Designing an antibody against the e9imm peptide

How does a binder cover greasy side chains when charged ones lie beside them? The Streptomyces e9imm peptide poses this problem, with an exposed phenylalanine and tryptophan among acidic residues. Burying the rings is generally favorable, but burying an acid without a polar partner is costly.

The target sequence: MMTRGTAVAMVQKIMDGGCADDAEADGLLEALDRGLACPSGYICDLIFWPEGREPTAAEVVEQALTYKHLALRGSGRPVSG

The starting antibody Fv: VH: EVQLVESGGGLVQPGGSLRLSCAASGFTISSAFMHWVRQAPGKGLEWVGLIAPKFRRKIYDPKFQDRATISADNSKNTAYLQMNSLRAEDTAVYYCARLVNGHLQYWGQGTLVTVSS VL: DIQMTQSPSSLSASVGDRVTITCRASRDVYNRLNWYQQKPGKAPKVLIYYADRLKEGVPSRFSGSGSGTDYTLTISSLQPEDFATYYCLQGSYGTATFGQGTKVEIK

In silico complex, binder last:
């Protein structure tokens, strides 16, 4: 099970440009989607299609955890901003 | 004032390449999400891809992945689109755009690329 | 990849008419759906973002609705300046896809 701390560190690496290439970034994004129980591509959307100001890595993880809540109640997601 | 100005369009032979520039002012592209969108004459809009220079990240529509390269030069505050192996169907106006708040808010005027023998 | 089907491809209407344009996505896009207006010779401009949020400066006769796979742009009372082509854009799953466009013409 992925911890919040591990998820934040992975998102921070992506947002710092710390991946060697796009293939590494894709791998981390896939692992984040699985580890936070998000649909494929969801974390990528939060980082690269931000709604409002650019989020922090912690905020990306918090938004991802909120998806789990909304998925249990149906469609639609909160929009930060 | 945010402005985007595309350049580098013109006539290109089939099989050739294009290299388009998107000069930005009023903001720093190094921290922006810059997109390329094209439109063939009389046709609809088609998303090509994006670059997020701060994240060292590029994402393309799969149909362009093999022959398009998006890049940025932060010192010139300019984004670029390179496309190779051009065909007649690549004739289009090419726009750059900046994403703000989940949407493409700022657009350049576009630059026309004509692929013709 | 996600297919966007926009309907109708064109329509004719009179000033004052209520106009409705729809986009259907091949799968859930989680309200990451924007509407753009484009006039001949001009770059597109955003009207609605995140399915139902009106962009500042856009007239309130424009509205967006929908969720999941089905989204609608409505113009409650068409004005002369609204004759244009309208596009939906989804930005989900790491990429973006435009609908094919709807041309709104004077009847």
């Amino acid at each position: 099970m992925m911890t919040r701390g591990t998820a934040v560190a992975m998102v921070q690496k992506i947002m710092d440009g710390g991946c060697a290439d796009d293939a590494e970034a894709d791998g981390l994004l896939e692992a984040l989607d699985r580890g936070l129980a998000c649909p494929s591509g969801y974390i990528c959307d939060l980082i690269f299609w931000p709604e409002g100001r650019e989020p922090t890595a912690a905020e990306v993880v918090e938004q991802a955890l909120t998806y789990k809540h909304l998925a249990l109640r149906g469609s639609g997601r909160p929009v930060s901003g | 004032e945010v402005q985007l100005v595309e350049s580098g369009g013109g006539l290109v032979q089939p099989g050739g390449s294009l290299r388009l520039s998107c000069a930005a002012s009023g903001f720093t592209i190094s921290s922006a999400f810059m997109h390329w969108v094209r439109q063939a004459p009389g046709k609809g809009l088609e998303w090509v891809g994006l670059i997020a220079p701060k994240f060292r990240r590029k994402i393309y529509d799969p149909k362009f992945q093999d022959r398009a390269t998006i890049s940025a030069d932060n010192s010139k505050n300019t984004a670029y689109l390179q496309m190779n192996s051009l065909r007649a169907e690549d004739t289009a106006v090419y726009y750059c755009a900046r994403l703000v708040n989940g949407h493409l808010q700022y657009w350049g005027q576009g630059t026309l690329v004509t692929v013709s023998s | 990849d996600i297919q966007m089907t926009q309907s109708p491809s064109s329509l004719s209407a009179s000033v004052g008419d209520r106009v409705t344009i729809t986009c259907r996505a091949s799968r859930d896009v989680y309200n990451r759906l924007n509407w753009y207006q484009q006039k001949p010779g001009k770059a597109p401009k955003v009207l609605i973002y995140y399915a139902d949020r009106l962009k500042e400066g856009v007239p309130s006769r424009f509205s967006g609705s929908g969720s999941g796979t089905d989204y609608t742009l409505t113009i409650s009372s068409l004005q002369p300046e609204d004759f244009a082509t309208y596009y939906c854009l989804q930005g989900s799953y790491g990429t973006a896809t435009f609908g094919q466009g709807t041309k709104v013409e004077i009847k």

Every structure and binding change here comes from computer prediction, with no laboratory measurement. Antibody residues are labelled heavy or light and numbered sequentially along each chain. The starting design is the first running best.

Round 1. Q: What does light R32→Y do? A: It ranks far worse than the start. Light R32 lies against target D45 and hydrogen-bonds to the backbone of target W49. With tyrosine, no reliable pose emerges, so the arginine's charge or reach probably matters.

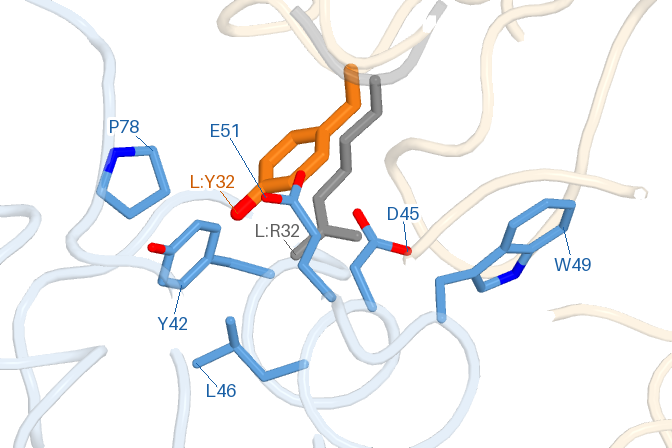
Light R32→Y near target D45 and W49, with the old side chain gray, the new one orange and target residues blue. Only one of the repeated predictions is pictured each time, with dashes for its possible hydrogen bonds; the text goes by what most predictions agree on, which may be fewer bonds.

Round 2. Q: How do heavy F55→A, heavy R57→A and light A96→D fare together? A: Predicted binding is much weaker. Originally, heavy F55 covers target M15 and F48, heavy R57 pairs with target D22 and D26, and light A96 touches target W49. The variant's placement is uncertain, and neither the truncations nor the added acid can be blamed alone.

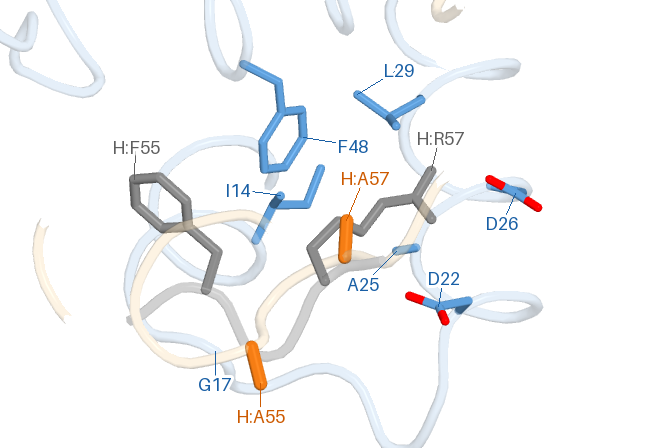
Heavy R57→A and F55→A overlaid on the earlier pose, near target D22, D26 and F48.

Round 3. Q: What about heavy R57→F with light Y30→L? A: The pair scores level with the running best and is not kept. Heavy F57 gives up both salt bridges but packs against target D22, A25, D26, L29 and F48, while light L30 finds target Y42. Added packing may offset the lost charge pairing.

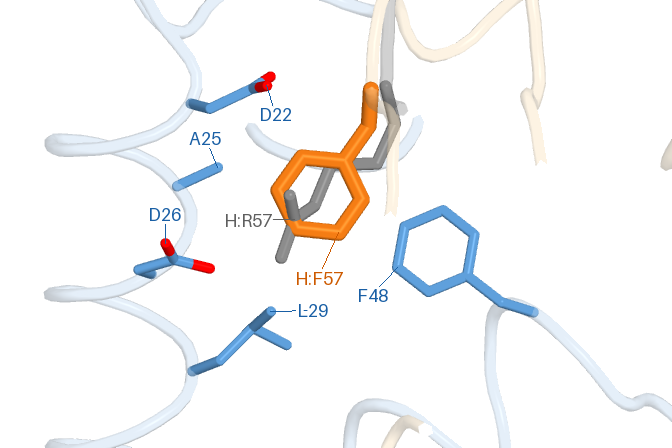
Heavy R57→F among target D22, A25, D26, L29 and F48.

Round 4. Q: What follows from heavy F33→M and F55→R? A: Predicted affinity is lower. Heavy M33 holds target F48 but loses P50, and heavy R55 makes no lasting contact where phenylalanine covered target M15 and F48. Thinner hydrophobic cover is a plausible cause.

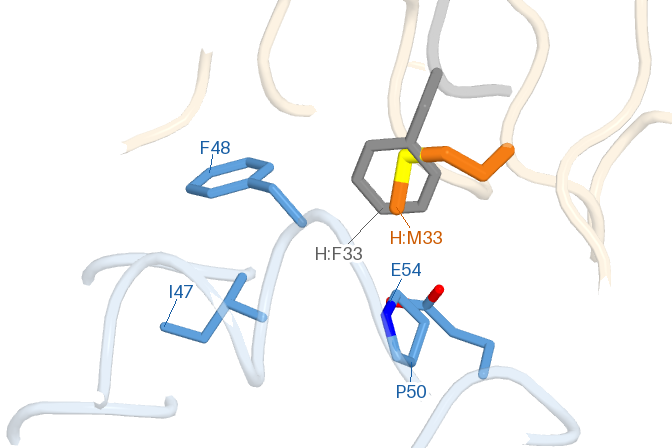
Heavy F33→M beside target F48 and P50.

Round 5. Q: How does heavy F55→Y with light G91→S compare? A: It ranks better and becomes the running best. Heavy Y55 retains target M15 and F48, adds I47 and hydrogen-bonds to E54, as suits a ring with a polar tip. Light S91 rests on target W49, which glycine only grazed. Either replacement could supply the gain.

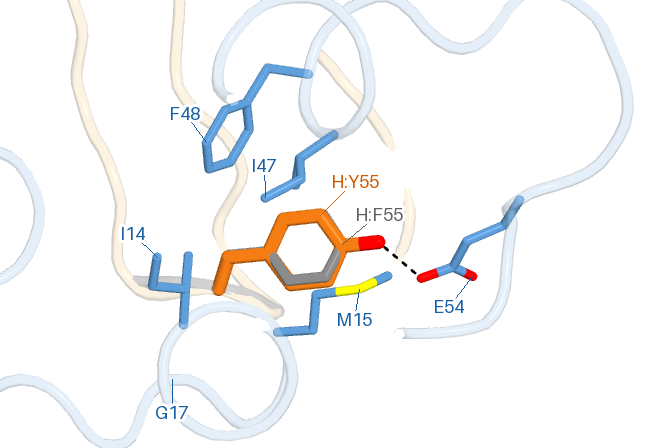
Heavy F55→Y near target M15, I47, F48 and E54.

Round 6. Q: What does heavy K58→R change? A: It is predicted to be harmless but no help, and lysine stays. The salt bridge to target D22 disappears while the backbone hydrogen bond remains, suggesting that this bridge contributes little.

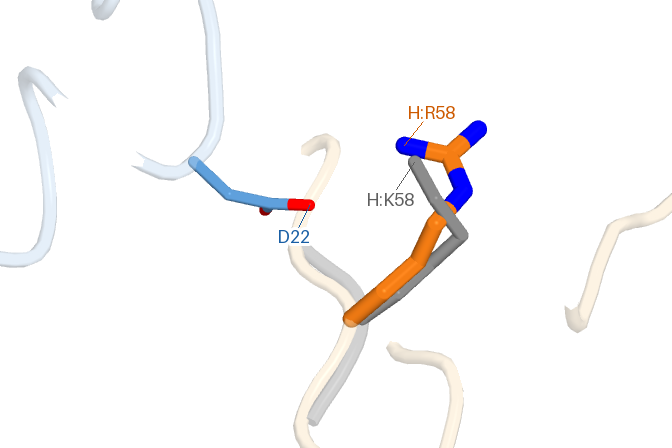
Heavy K58→R next to target D22.

Round 7. Q: And heavy R57→D? A: This scores far below the running best. Arginine bridges target D22 and D26 and lies on A25 and F48, whereas aspartate yields no dependable pose. A short acid probably repels the target's acids and offers little packing in return.

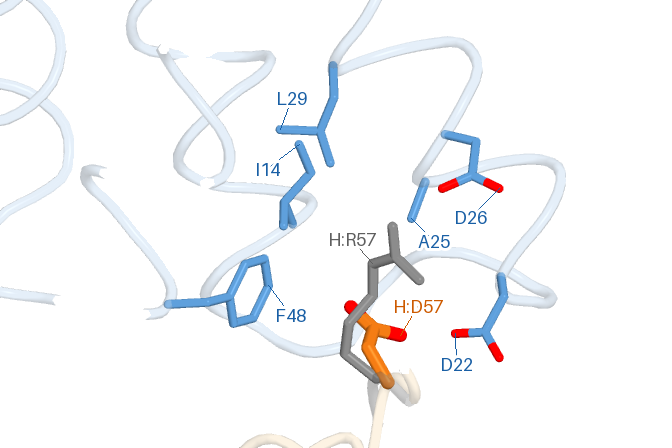
Heavy R57→D overlaid on the earlier pose, near target D22, D26 and F48.

Round 8. Q: What comes of heavy K54→S, heavy N101→D and light G94→R? A: The set is predicted to be very harmful. Heavy S54 loses the salt bridge to target E54, and heavy D101 brings an acid against target E51. Light R94 gains a bridge to target D26 but loses glycine's backbone bond to D45. Heavy Y55 also slips off target I47, F48 and E54, hinting at a wider disturbance.

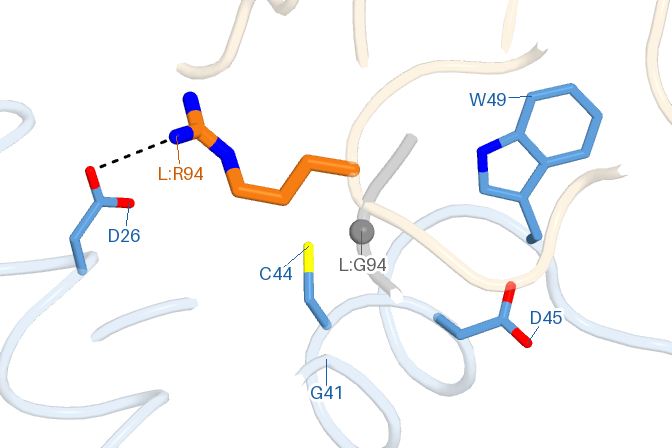
Light G94→R near target D26, C44 and D45.

Round 9. Q: How does heavy Y55→K fare? A: Predicted affinity is far lower. Lysine touches only target D16, abandoning tyrosine's contacts with M15, I47, F48 and E54. Despite the nearby acids, this spot seems to favor a ring over a positive charge.

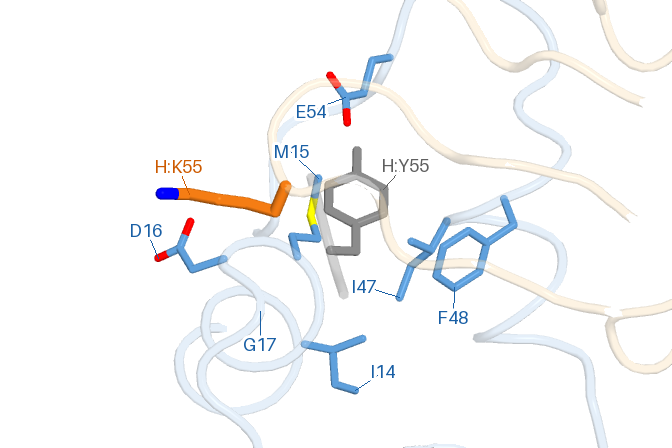
Heavy Y55→K near target M15, D16, I47, F48 and E54.

Round 10. Q: What happens with heavy Y55→F, heavy N101→Q and light R32→F? A: The variant ranks far worse. Heavy F55 loses target I47 and the hydrogen bond to E54, while heavy Q101 meets target E51. Light F32 leaves target D45 and W49 for Y42. That loss echoes round 1, though it is not isolated here.

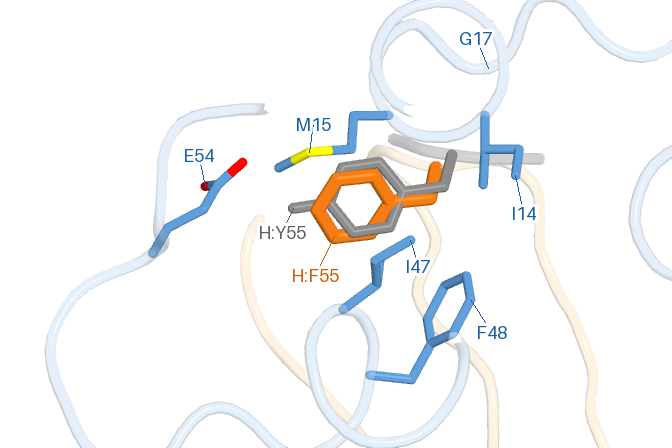
Heavy Y55→F near target M15, F48 and E54.

Round 11. Q: What does heavy R57→K do? A: Predicted binding is stronger, making this the running best. Lysine preserves the bridges to target D22 and D26 and the contacts with A25 and F48. Both it and heavy K58 now also pack against target D22, so the slimmer side chain may fit more closely.

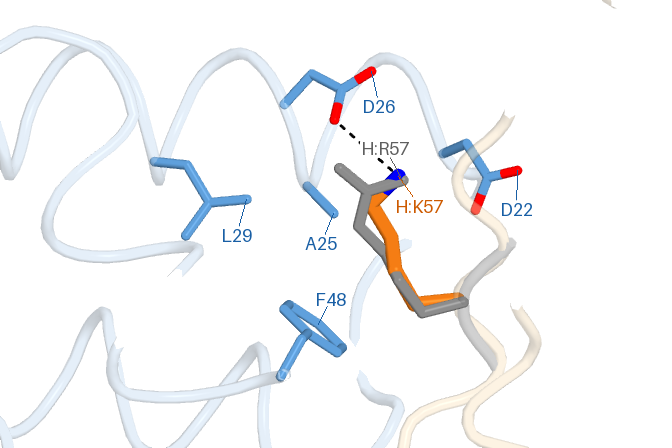
Heavy R57→K near target D22, A25, D26 and F48.

Round 12. Q: How do heavy Y55→M, heavy K57→Y and light Y93→H compare? A: Together they score far below the running best. Heavy M55 keeps only target M15. Heavy Y57 still packs and hydrogen-bonds to target D26, but both salt bridges vanish. Light H93 loses the backbone bond to target D45. Any of these losses could contribute.

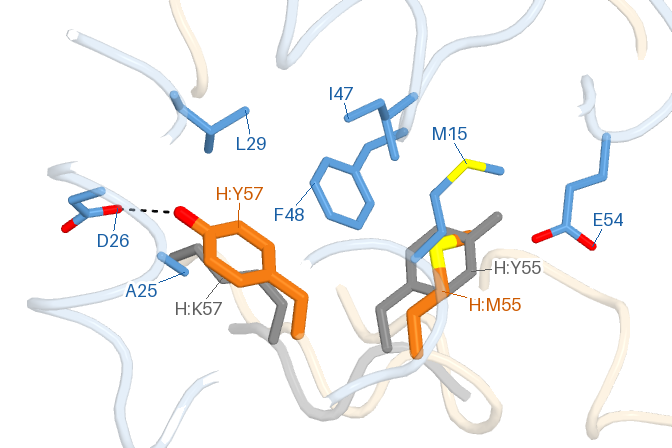
Heavy K57→Y and Y55→M near target M15, D26 and F48.

Round 13. Q: What about heavy I59→D with light S92→K? A: Predicted affinity drops sharply, and the pose becomes uncertain. Heavy I59 normally sits on target F48, while light S92 just brushes target D45. An acid against that ring is a likely problem, but the lysine may also be responsible.

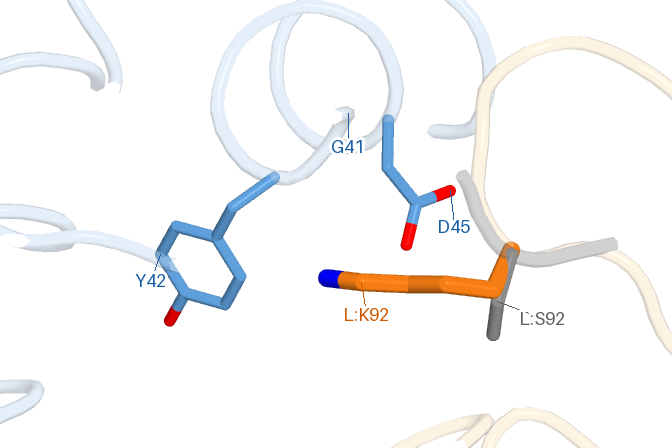
Light S92→K near target G41, Y42 and D45.

Round 14. Q: What follows from light R53→D and G94→E? A: Predicted binding is much weaker. Light D53 forfeits the salt bridge to target E51. Light E94 keeps the backbone bond to target D45 and adds contacts with G41 and C44. Both make the binder more negative, which probably suits this acidic surface poorly.

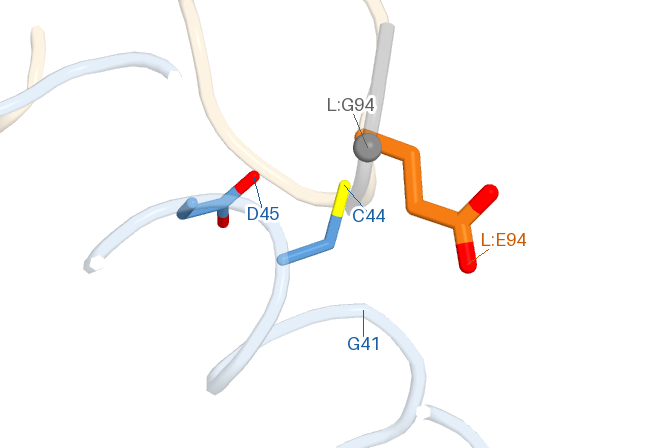
Light G94→E beside target G41, C44 and D45.

Round 15. Q: How do heavy F33→L, heavy K58→R and light Y93→H fare? A: The combination ranks better and is kept. Heavy L33 holds target F48 and P50 but releases I47, and heavy R58 preserves lysine's contacts with target D22. Light H93 keeps the backbone bond to target D45 and adds a hydrogen bond to the S40 backbone. That bond may help, but it was absent in round 12, and no replacement earns sole credit.

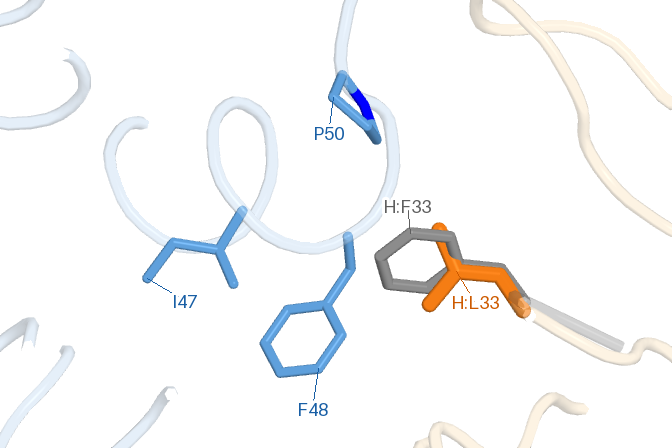
Heavy F33→L near target I47, F48 and P50.

The overall best carries heavy F33→L, F55→Y, R57→K and K58→R, plus light G91→S and Y93→H. It ranks far better than the start, with a confidently predicted interface.

Its sequence: VH: EVQLVESGGGLVQPGGSLRLSCAASGFTISSALMHWVRQAPGKGLEWVGLIAPKYRKRIYDPKFQDRATISADNSKNTAYLQMNSLRAEDTAVYYCARLVNGHLQYWGQGTLVTVSS VL: DIQMTQSPSSLSASVGDRVTITCRASRDVYNRLNWYQQKPGKAPKVLIYYADRLKEGVPSRFSGSGSGTDYTLTISSLQPEDFATYYCLQSSHGTATFGQGTKVEIK

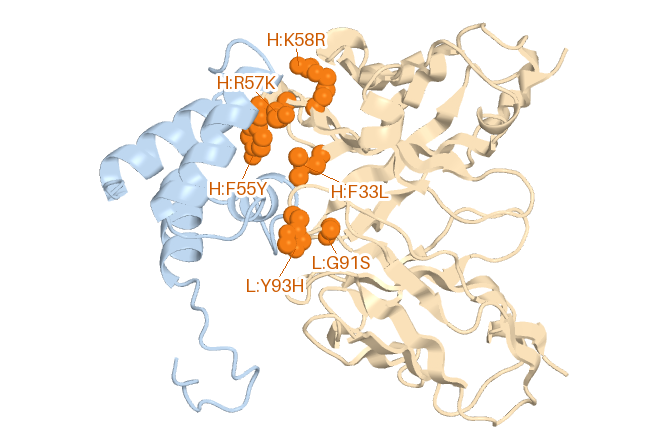
The whole final complex, with the target pale blue, the binder pale orange and side chains that differ from the start as orange spheres.

What does this target want? The predictions favor hydrophobic cover over target F48 and W49, supplied by residues including heavy L33, L50, I59 and L99. They favor an aromatic ring at heavy 55, with tyrosine also reaching target E54. Lysine does best among those tried at heavy 57, facing target D22 and D26, although phenylalanine appears tolerated. Heavy 58 accepts either lysine or arginine.

Around the rim, the predictions favor keeping light R32 beside target D45 and W49. With less direct evidence, they also favor heavy K54 and light R53 opposite target E54 and E51, and the backbone bonds from light 93 and 94 to target D45. They argue against a positive charge at heavy 55, a ring at light 32 and new acids at the interface, most clearly at heavy 57.